# Fitting a minibinder to a methyltransferase

A surface that mixes glycine-rich loops, nonpolar side chains and arginines poses an awkward chemical problem: a partner must cover the greasy patches without stranding charges or backbone groups away from water. Here that surface belonged to a SAM-dependent methyltransferase from Bacillota, and the partner was a 78-residue minibinder. All structures and effects on binding were computed rather than measured.

Target: MIQLSPRLAAVARHVPAGRPFADIGTDHAYLPVHLVQSGRVPRAVAGDLLPGPLQAARATVAAAGLADRIDVRLGSGLTVLAPGEAPCVAVCGMGGPLIARILAEGPLAGVERLVLQPMGGEAQLRRWLADNGWRLVAEEVVEDGGRLYPVLVAEPGRMGLTRMEEEVGPLLLRQGGPLVVRYVDEKLELARRALAGASRSDQPAAQERAAQLSELVELLARALRICAGDR

Starting binder: MEAYDFKDLDEFIEFLSEVMGFDEYYELGFENEEEYREFVLKLLKKFQENPGDVSYFEIAEEFNNDLDEYFEELEEEQ

Backbone model:
Amino acid sequence: MIQLSPRLAAVARHVPAGRPFADIGTDHAYLPVHLVQSGRVPRAVAGDLLPGPLQAARATVAAAGLADRIDVRLGSGLTVLAPGEAPCVAVCGMGGPLIARILAEGPLAGVERLVLQPMGGEAQLRRWLADNGWRLVAEEVVEDGGRLYPVLVAEPGRMGLTRMEEEVGPLLLRQGGPLVVRYVDEKLELARRALAGASRSDQPAAQERAAQLSELVELLARALRICAGDR
Amino acid sequence: MEAYDFKDLDEFIEFLSEVMGFDEYYELGFENEEEYREFVLKLLKKFQENPGDVSYFEIAEEFNNDLDEYFEELEEEQ
């Protein structure tokens, strides 16, 4: 049985049992193979726009003997799916804005759960979810290879988010704890670096952005105190 | 990864912006576009030297590793 990395294991934990599953932008089909091998899901789709990763996914599926239960499809985002074909969809390893664009292009008809693992731009993704009829039902931060990865789980519904909740995560803020503290601290350090870059750039847009980044630094410093239990 | 034109730096820059979730080089901490383009060119050469079937995740991880190294080296020069 394929063993999942900590990052992919965190995603797998949120996939409902007994229902078809789709892995969009698949990472060599490791996730769908594991889920089918373990008996968690009966069938899966692995989709990718990139032919090379898709060919690697086909090889992984074939080596596992699962070509009759895992369909590997070349295509743009969710367009590889028929409506209602996969009630649970995972989109991992991409920036939040790209995930949001994939979701916006759809089709999302019949999707009951999204399991998302952004590589940055989480605020834009959370905002898109809130603006488009999705609510966060779970969030976690997982450590893998010395890096931290947020996992967001959404279902149809409504939510309102503050700016701090968009940047950090409403459920992560409530949880706190050492991994969340590290996650917020890393976001704060990135925001400080971005502010320094924007302040030194000669582009007019960078100067306007510097004011926004200064506000973000202050917001994340407050979030860090909250997550560390320092209200 | 073989589907990407390793000779087209501008398309690779746009792709990285989407994969990593940023809009402009200064959001990563670069002071000017030429420094960022030189950074991206080194990354592109790595993929050209070791072409493969890399996933979105693997591209993002290599970008992040190189980014960390770049700013660590910059701090040592200060």
């Amino acid at each position: 049985m394929i063993q999942l990395s900590p990052r992919l294991a965190a995603v797998a934990r949120h996939v409902p049992a007994g229902r078809p599953f789709a892995d969009i932008g698949t990472d060599h089909a490791y996730l769908p193979v594991h889920l089918v091998q373990s008996g968690r899901v009966p069938r899966a789709v692995a989709g990718d726009l990139l032919p090379g990763p898709l060919q690697a996914a086909r090889a992984t599926v074939a080596a596992a003997g699962l070509a009759d239960r895992i369909d590997v499809r070349l295509g743009s985002g969710l367009t590889v799916l028929a409506p209602g074909e996969a009630p649970c969809v995972a989109v991992c390893g991409m920036g939040g804005p790209l995930i949001a664009r994939i979701l916006a292009e759809g089709p999302l008809a019949g999707v009951e759960r999204l399991v998302l693992q952004p590589m940055g731009g989480e605020a834009q993704l959370r905002r898109w979810l809130a603006d488009n009829g999705w609510r966060l039902v779970a969030e976690e931060v997982v450590e893998d290879g010395g890096r931290l990865y947020p996992v967001l789980v959404a279902e149809p519904g409504r939510m309102g988010l503050t700016r701090m909740e968009e940047e950090v995560g409403p459920l992560l803020l409530r949880q706190g704890g050492p991994l969340v503290v590290r996650y917020v601290d890393e976001k704060l350090e990135l925001a400080r670096r971005a502010l320094a870059g924007a302040s030194r750039s000669d582009q007019p847009a960078a100067q306007e952005r510097a004011a926004q980044l200064s506000e973000l630094v202050e917001l994340l410093a407050r979030a860090l105190r909250i997550c560390a239990g320092d209200r | 990864m073989e589907a990407y034109d390793f000779k087209d730096l501008d398309e690779f820059i746009e792709f990285l912006s989407e994969v990593m979730g940023f809009d402009e080089y200064y959001e990563l901490g670069f002071e000017n576009e030429e420094e960022y383009r030189e950074f991206v060119l080194k990354l592109l050469k790595k993929f050209q030297e070791n072409p493969g079937d890399v996933s979105y995740f693997e591209i993002a991880e290599e970008f992040n590793n190189d980014l960390d190294e770049y700013f660590e080296e910059l701090e040592e020069e200060q």

Each step mutated the parent, meaning the best design so far, and was compared with it. Mutated residues belong to the binder, and their contact partners to the target.

## The binder's loops and first helix

Step 1 combined Y25H and S55L. Y25 had hydrogen-bonded to target S201 and rested on Q203, while S55 had hydrogen-bonded to target D27. The variant ranked lower. H25 only grazed Q203, and L55 lay against D27, H28 and P53. Leucine may have been too greasy for this partly polar patch, though neither mutation was isolated.

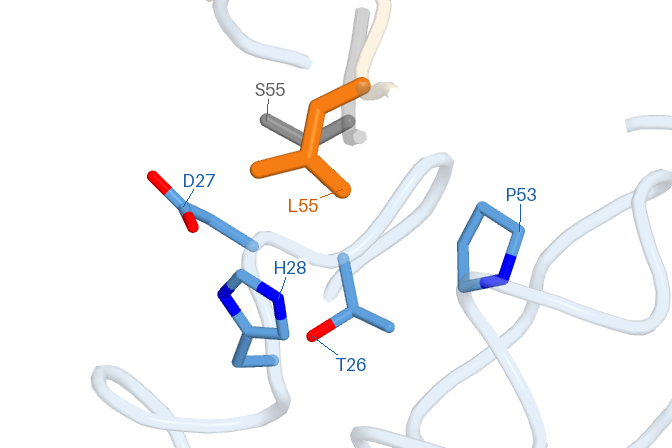
S55L beside target D27, H28 and P53, with the old side chain gray, the new one orange and target residues blue. Only one of the repeated predictions is pictured each time, with dashes for its possible hydrogen bonds; the text counts only contacts that most of the models share.

Step 2 paired M20A in helix 1 with Y36F in helix 2. M20 had brushed target G95, M119 and G120, and Y36 had no stable partner. This design was superior by the score and became the parent. Contacts at both positions stayed the same, but binder E18 gained a backbone hydrogen bond with target G95. Perhaps compact, helix-favoring alanine let the main chains settle together, although Y36F may have contributed.

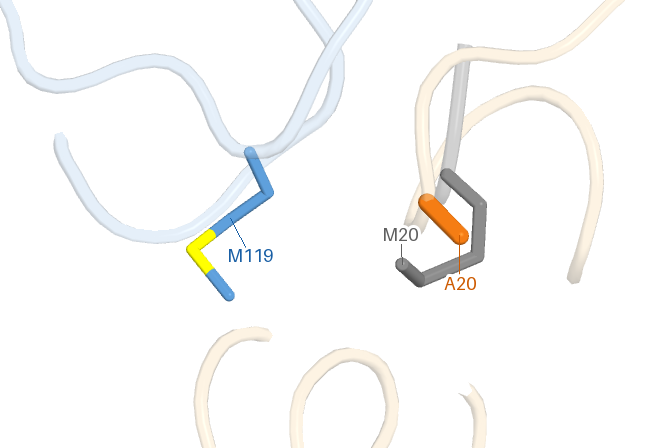
M20A beside target M119.

Step 3 introduced S55E, E58L and L67V. S55 had bonded to target D27, E58 had sat near that same acid, and L67 had skimmed R193. The rank was essentially unchanged. E55 hydrogen-bonded to H28 but approached D27, L58 made no lasting contact, and V67 still skimmed R193. One charge repulsion may simply have replaced another.

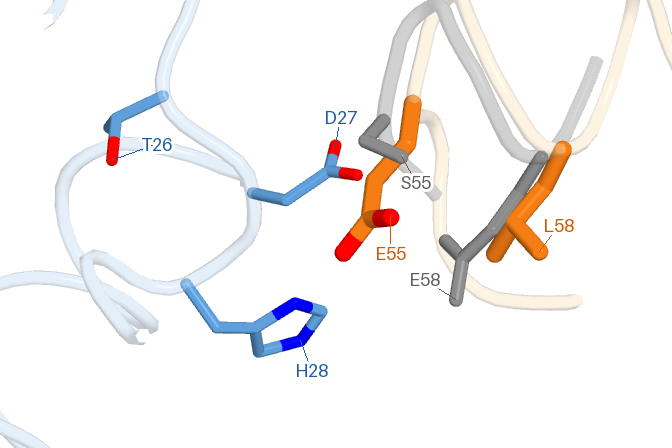
S55E and E58L near target T26, D27 and H28.

Step 4 made the loop mutations D23E, E24D and S55T. Of the old residues, only S55 had a steady partner, target D27. The result ranked higher, and all three mutations were carried forward. E23 hydrogen-bonded to Q124, D24 grazed R209, and T55 left D27 to lie against H28 and P53. Binder Y25 also gained a hydrogen bond to R209. Threonine's added methyl or glutamate's longer reach could have helped, but the credit could not be divided.

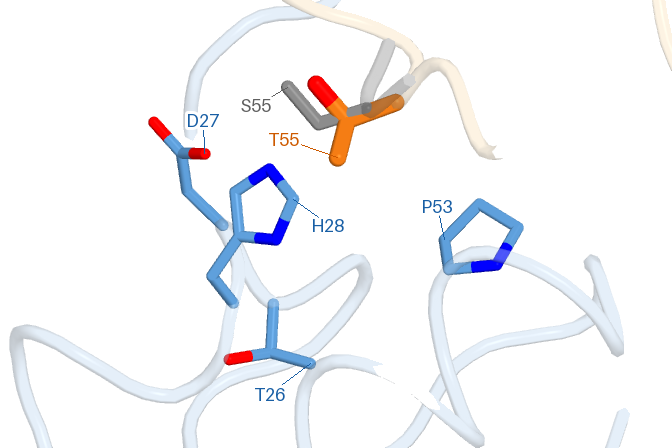
S55T beside target D27, H28 and P53.

## Along the third helix

Step 5 tested F57E and A60S. F57 had nestled among target R7, G93, M119 and Y149, with a backbone hydrogen bond to G93, and A60 had touched M119. By the score, the pair was inferior. S60 kept its contact, while E57 formed a salt bridge with R7 but lost M119, Y149 and the backbone bond. The new ion pair probably could not repay the lost packing and the repulsion from nearby target D27.

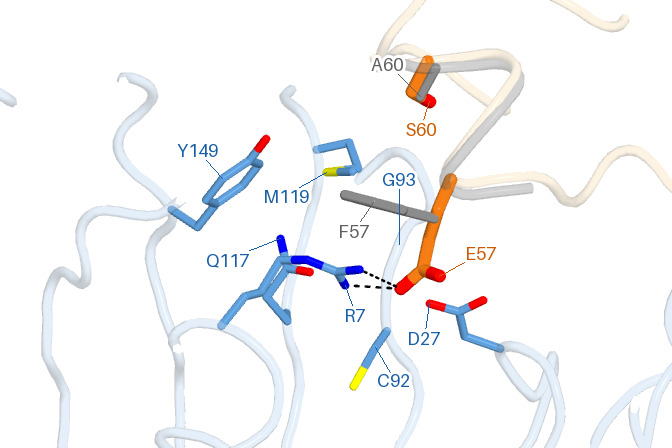
F57E and A60S among target R7, D27, G93, M119 and Y149.

Step 6 joined A20G to F71L. A20 had lightly touched target G95, M119 and G120, and F71 had leaned on R193. This variant ranked below the parent. L71 still met R193, but G20 lost contact, the binder shifted, and its E18 and V19 lost their backbone bonds to target G95. Glycine's flexibility may have loosened helix 1, though the smaller residue at 71 could also have mattered.

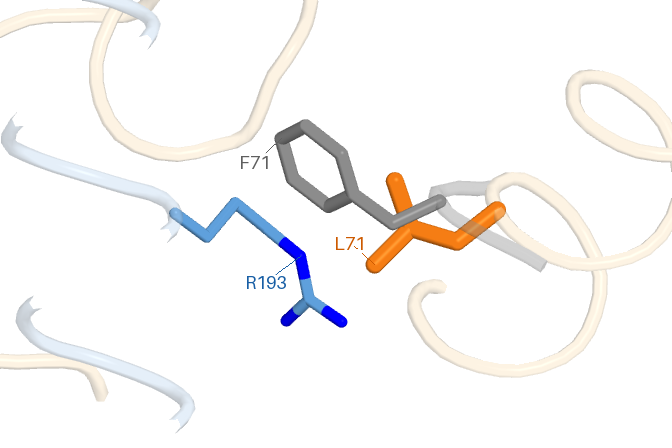
F71L beside target R193.

Step 7 combined F57L, E61G and D68I. F57 had occupied the pocket by target M119 and Y149, E61 had touched both and hydrogen-bonded to Y149, and E61 and D68 had formed salt bridges with R147. The design ranked far lower. L57 retained the pocket apart from Y149, G61 offered R147 only a backbone hydrogen bond, and I68 had no steady partner. Stripping the acids from around R147 while putting glycine into a helix was a plausible cause.

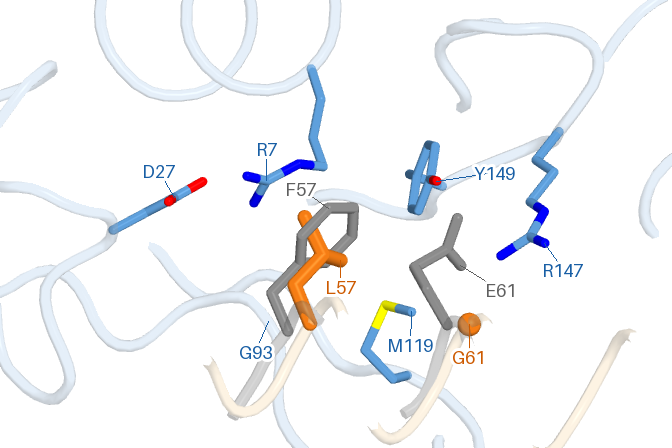
F57L and E61G near target R7, M119, R147 and Y149.

## The central loop and the end of helix 1

Step 8 made E23K and Y25L, where the old side chains had hydrogen-bonded to target Q124 and R209, respectively. The variant ranked about level with the parent. Both bonds vanished, and K23 sat near the like-charged R209, but binder D24 and Y26 gained packing. Either that compensated, or the bonds had been worth little.

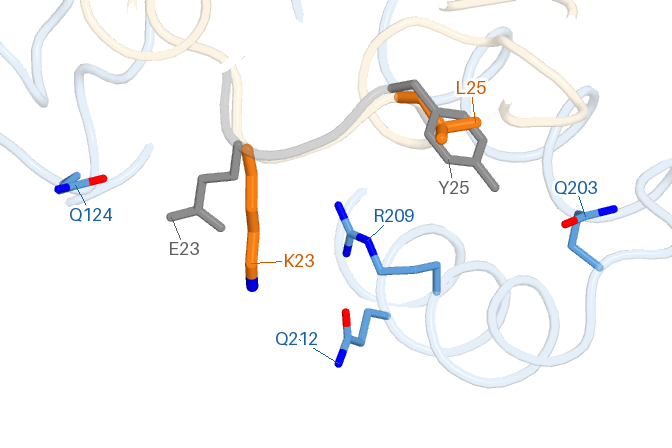
E23K and Y25L near target Q124, Q203 and R209.

Step 9 brought M1F and E31Q. M1 had brushed target L49 and L50, while E31 had touched G197, paired with R200 and bonded through its backbone to S201. The rank hardly moved. F1 found no stable partner, and Q31 kept the R200 packing and the backbone bond, suggesting that the salt bridge was dispensable.

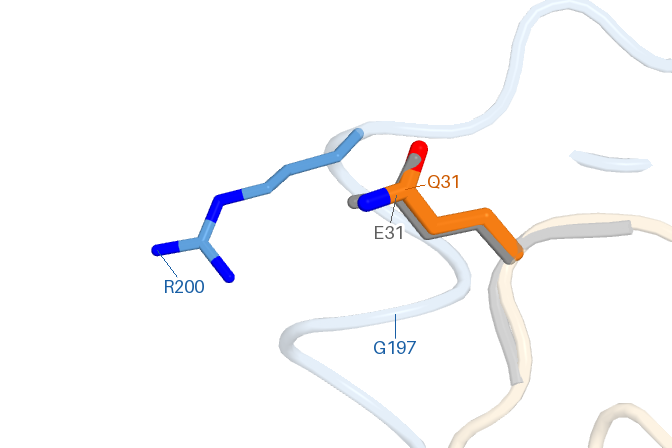
E31Q beside target G197 and R200.

Step 10 introduced E18A, G21N and L67M. E18 had formed a salt bridge with target R101, touched L98 and shared a backbone bond with G95. G21 had a similar bond with G121, and L67 had skimmed R193. The outcome was far inferior by the score. A18 retained only L98, N21 pressed on P97 and G120 without the G121 bond, and M67 behaved like leucine. Losing the salt bridge together with main-chain pairing probably explained the drop, and asparagine may have fitted poorly where glycine had turned the chain.

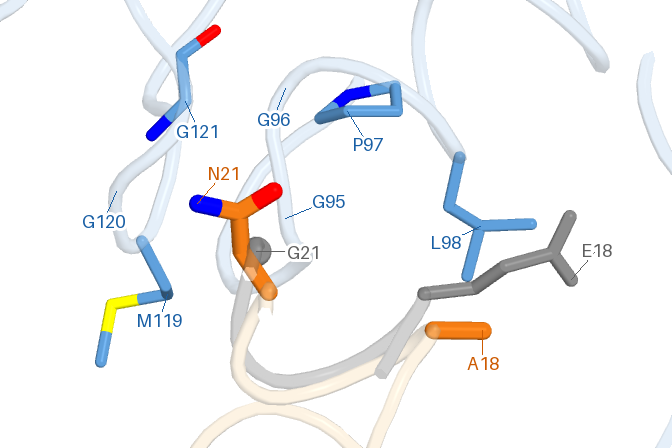
G21N and E18A near target G95, P97, L98, G120 and G121.

Step 11 paired A20K with Y26A. A20 had made glancing contact around target M119, and Y26 had rested on R209. The pair ranked lower. A26 still touched R209, and K20 hydrogen-bonded to the M119 backbone, but binder G21, E23 and Y25 lost their hydrogen bonds. A long side chain at 20 may have displaced the following loop, as might the loss of the tyrosine ring.

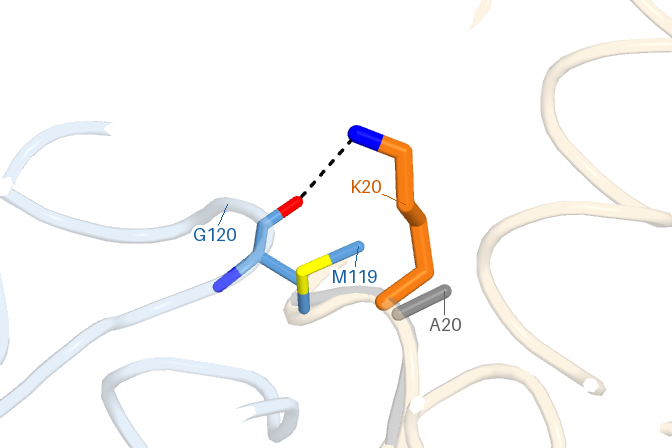
A20K beside target M119 and G120.

## The helical faces and their neighbors

Step 12 tested Y25E, D53S and F57L. Y25 had bonded to target R209, D53 had lain against G52 and P53, and F57 had filled its pocket. No clear change in rank followed. E25 lost contact, S53 hydrogen-bonded to the G52 backbone, and L57 again held R7, G93 and M119. Leucine thus seemed an adequate nonpolar substitute, pointing to E61G and D68I as the likelier liabilities in step 7.

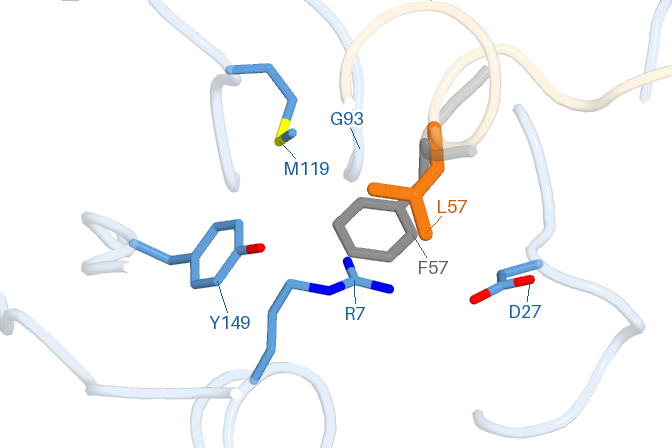
F57L among target R7, G93, M119 and Y149.

Step 13 made E61Q and N64Q. E61 had engaged target M119, R147 and Y149, and N64 had made a backbone hydrogen bond to R147. The design was comparable to the parent by the score. Q61 only grazed M119 and Y149, while Q64 rested against R147. Glutamine may have been tolerated because it preserved the helix while binder D68 still supplied a countercharge.

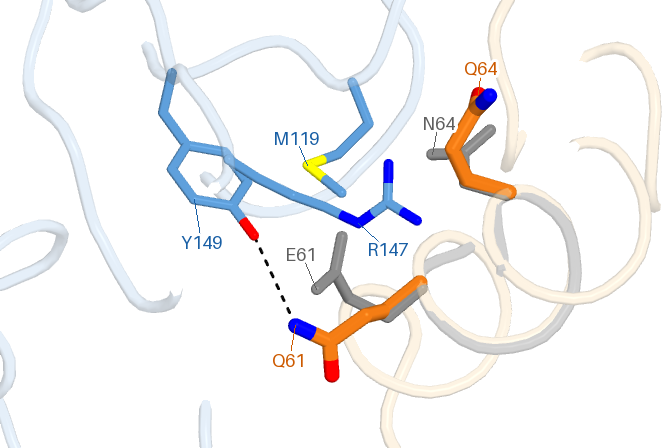
E61Q and N64Q near target M119, R147 and Y149.

Step 14 combined E2Y and E18I. E2 had hydrogen-bonded to the backbone of target G52, and E18 had engaged G95, L98 and R101. This combination ranked lower. Y2 lay against G52, and I18 kept the G95 bond and L98 packing but could not pair with R101. The missing salt bridge was a likely cause, although E2Y was not excluded.

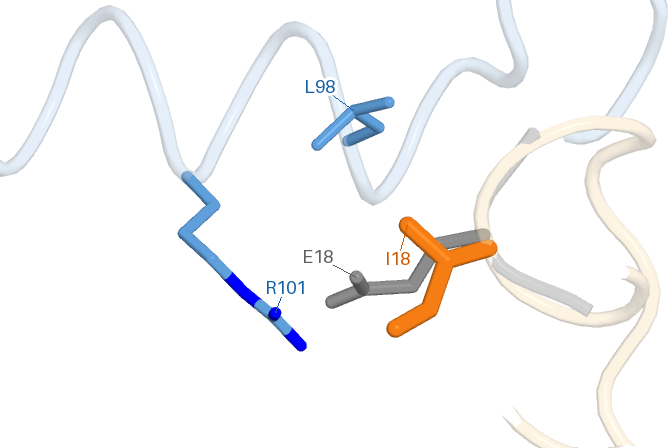
E18I beside target L98 and R101.

## The rim of the interface

Step 15 introduced E2N and E58D. E2 had bonded to target G52, and E58 had bonded to H28 close to the acidic D27. The ranking stayed much the same. Neither new residue held a steady contact, so these bonds appeared to contribute little overall, which strengthened the case against E18I in step 14.

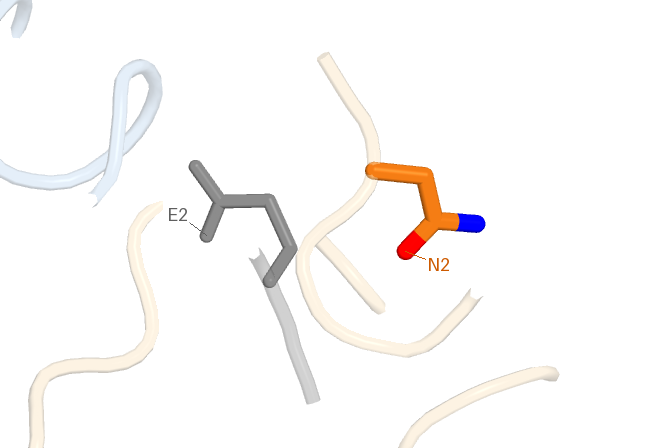
E2N, with the old binder laid onto the new pose and no target residue close enough to draw.

Step 16 paired Y26I with E27D. Y26 had leaned on target R209, and E27 had brushed L190 and A194. Variant and parent ranked about equally. I26 touched A198, A206 and R209, and binder D27 formed a salt bridge with R209 as binder Y25 lost its bond there. The loop seemingly traded contacts of similar value.

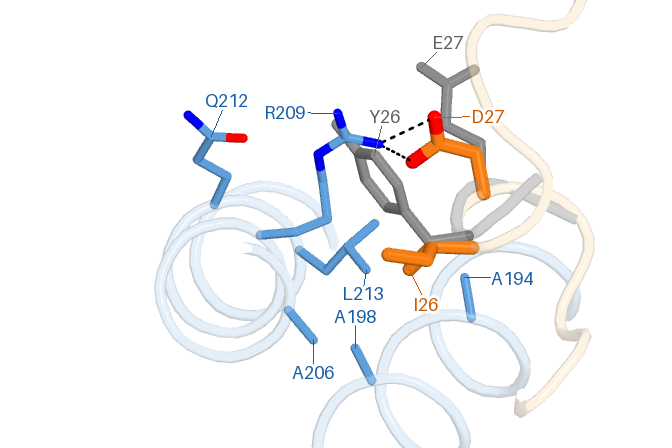
Y26I and E27D near target A194, A198, A206 and R209.

Step 17 tested M1W and N32H. M1 had skimmed target L49 and L50, and N32 had rested on Q203. The rank was effectively unaltered. W1 made no lasting contact, and H32 only grazed D202 and Q203. Both positions were probably too peripheral for a larger ring to help.

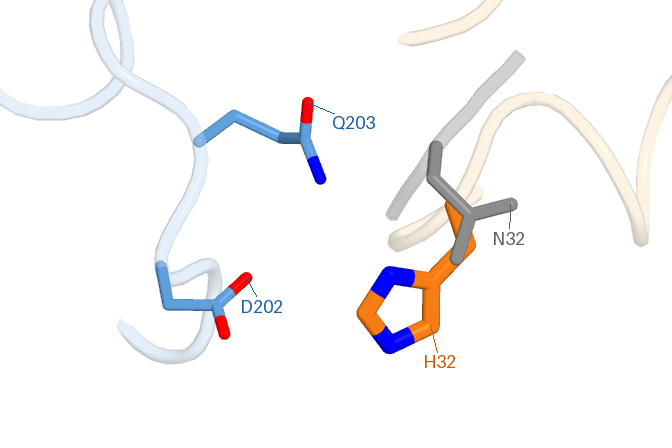
N32H beside target D202 and Q203.

## The interface as a whole

The best design came from step 4 and carried M20A, D23E, E24D, Y36F and S55T. It ranked far higher than the starting binder, and its interface was predicted with confidence.

Final binder: MEAYDFKDLDEFIEFLSEVAGFEDYYELGFENEEEFREFVLKLLKKFQENPGDVTYFEIAEEFNNDLDEYFEELEEEQ

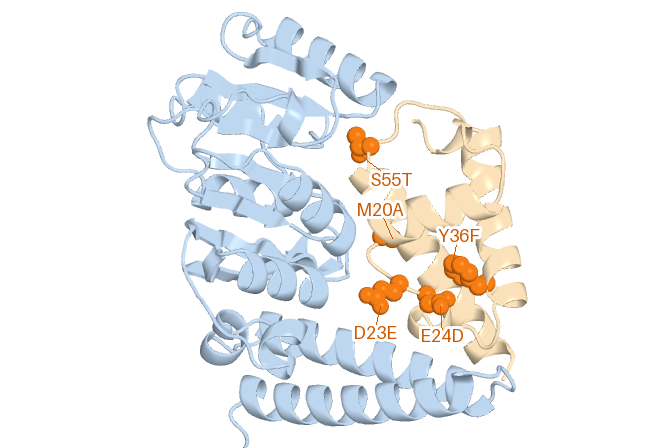
The final complex, with the target pale blue, the binder pale orange and side chains that differ from the start shown as orange spheres.

Because mutations came in groups, preferences at single positions remained inferences. The predictions favored close backbone pairing of binder positions 18, 19 and 21 with target G95 and G121, supported by glutamate at 18 facing R101, alanine at 20 and glycine at 21. On helix 3 they favored phenylalanine or leucine at 57 against target M119, a helix-forming glutamate or glutamine at 61, and an acid at 68 facing R147. Threonine suited position 55 beside target H28 and P53, while binder positions 1, 23, 25, 31 and 32 tolerated change.

The predictions disfavored designs with a charge at 57, a nonpolar residue at 18, a long side chain at 20, or glycine at helical positions 20 and 61. New polar contacts did not rescue designs that gave up the central packing or backbone pairing.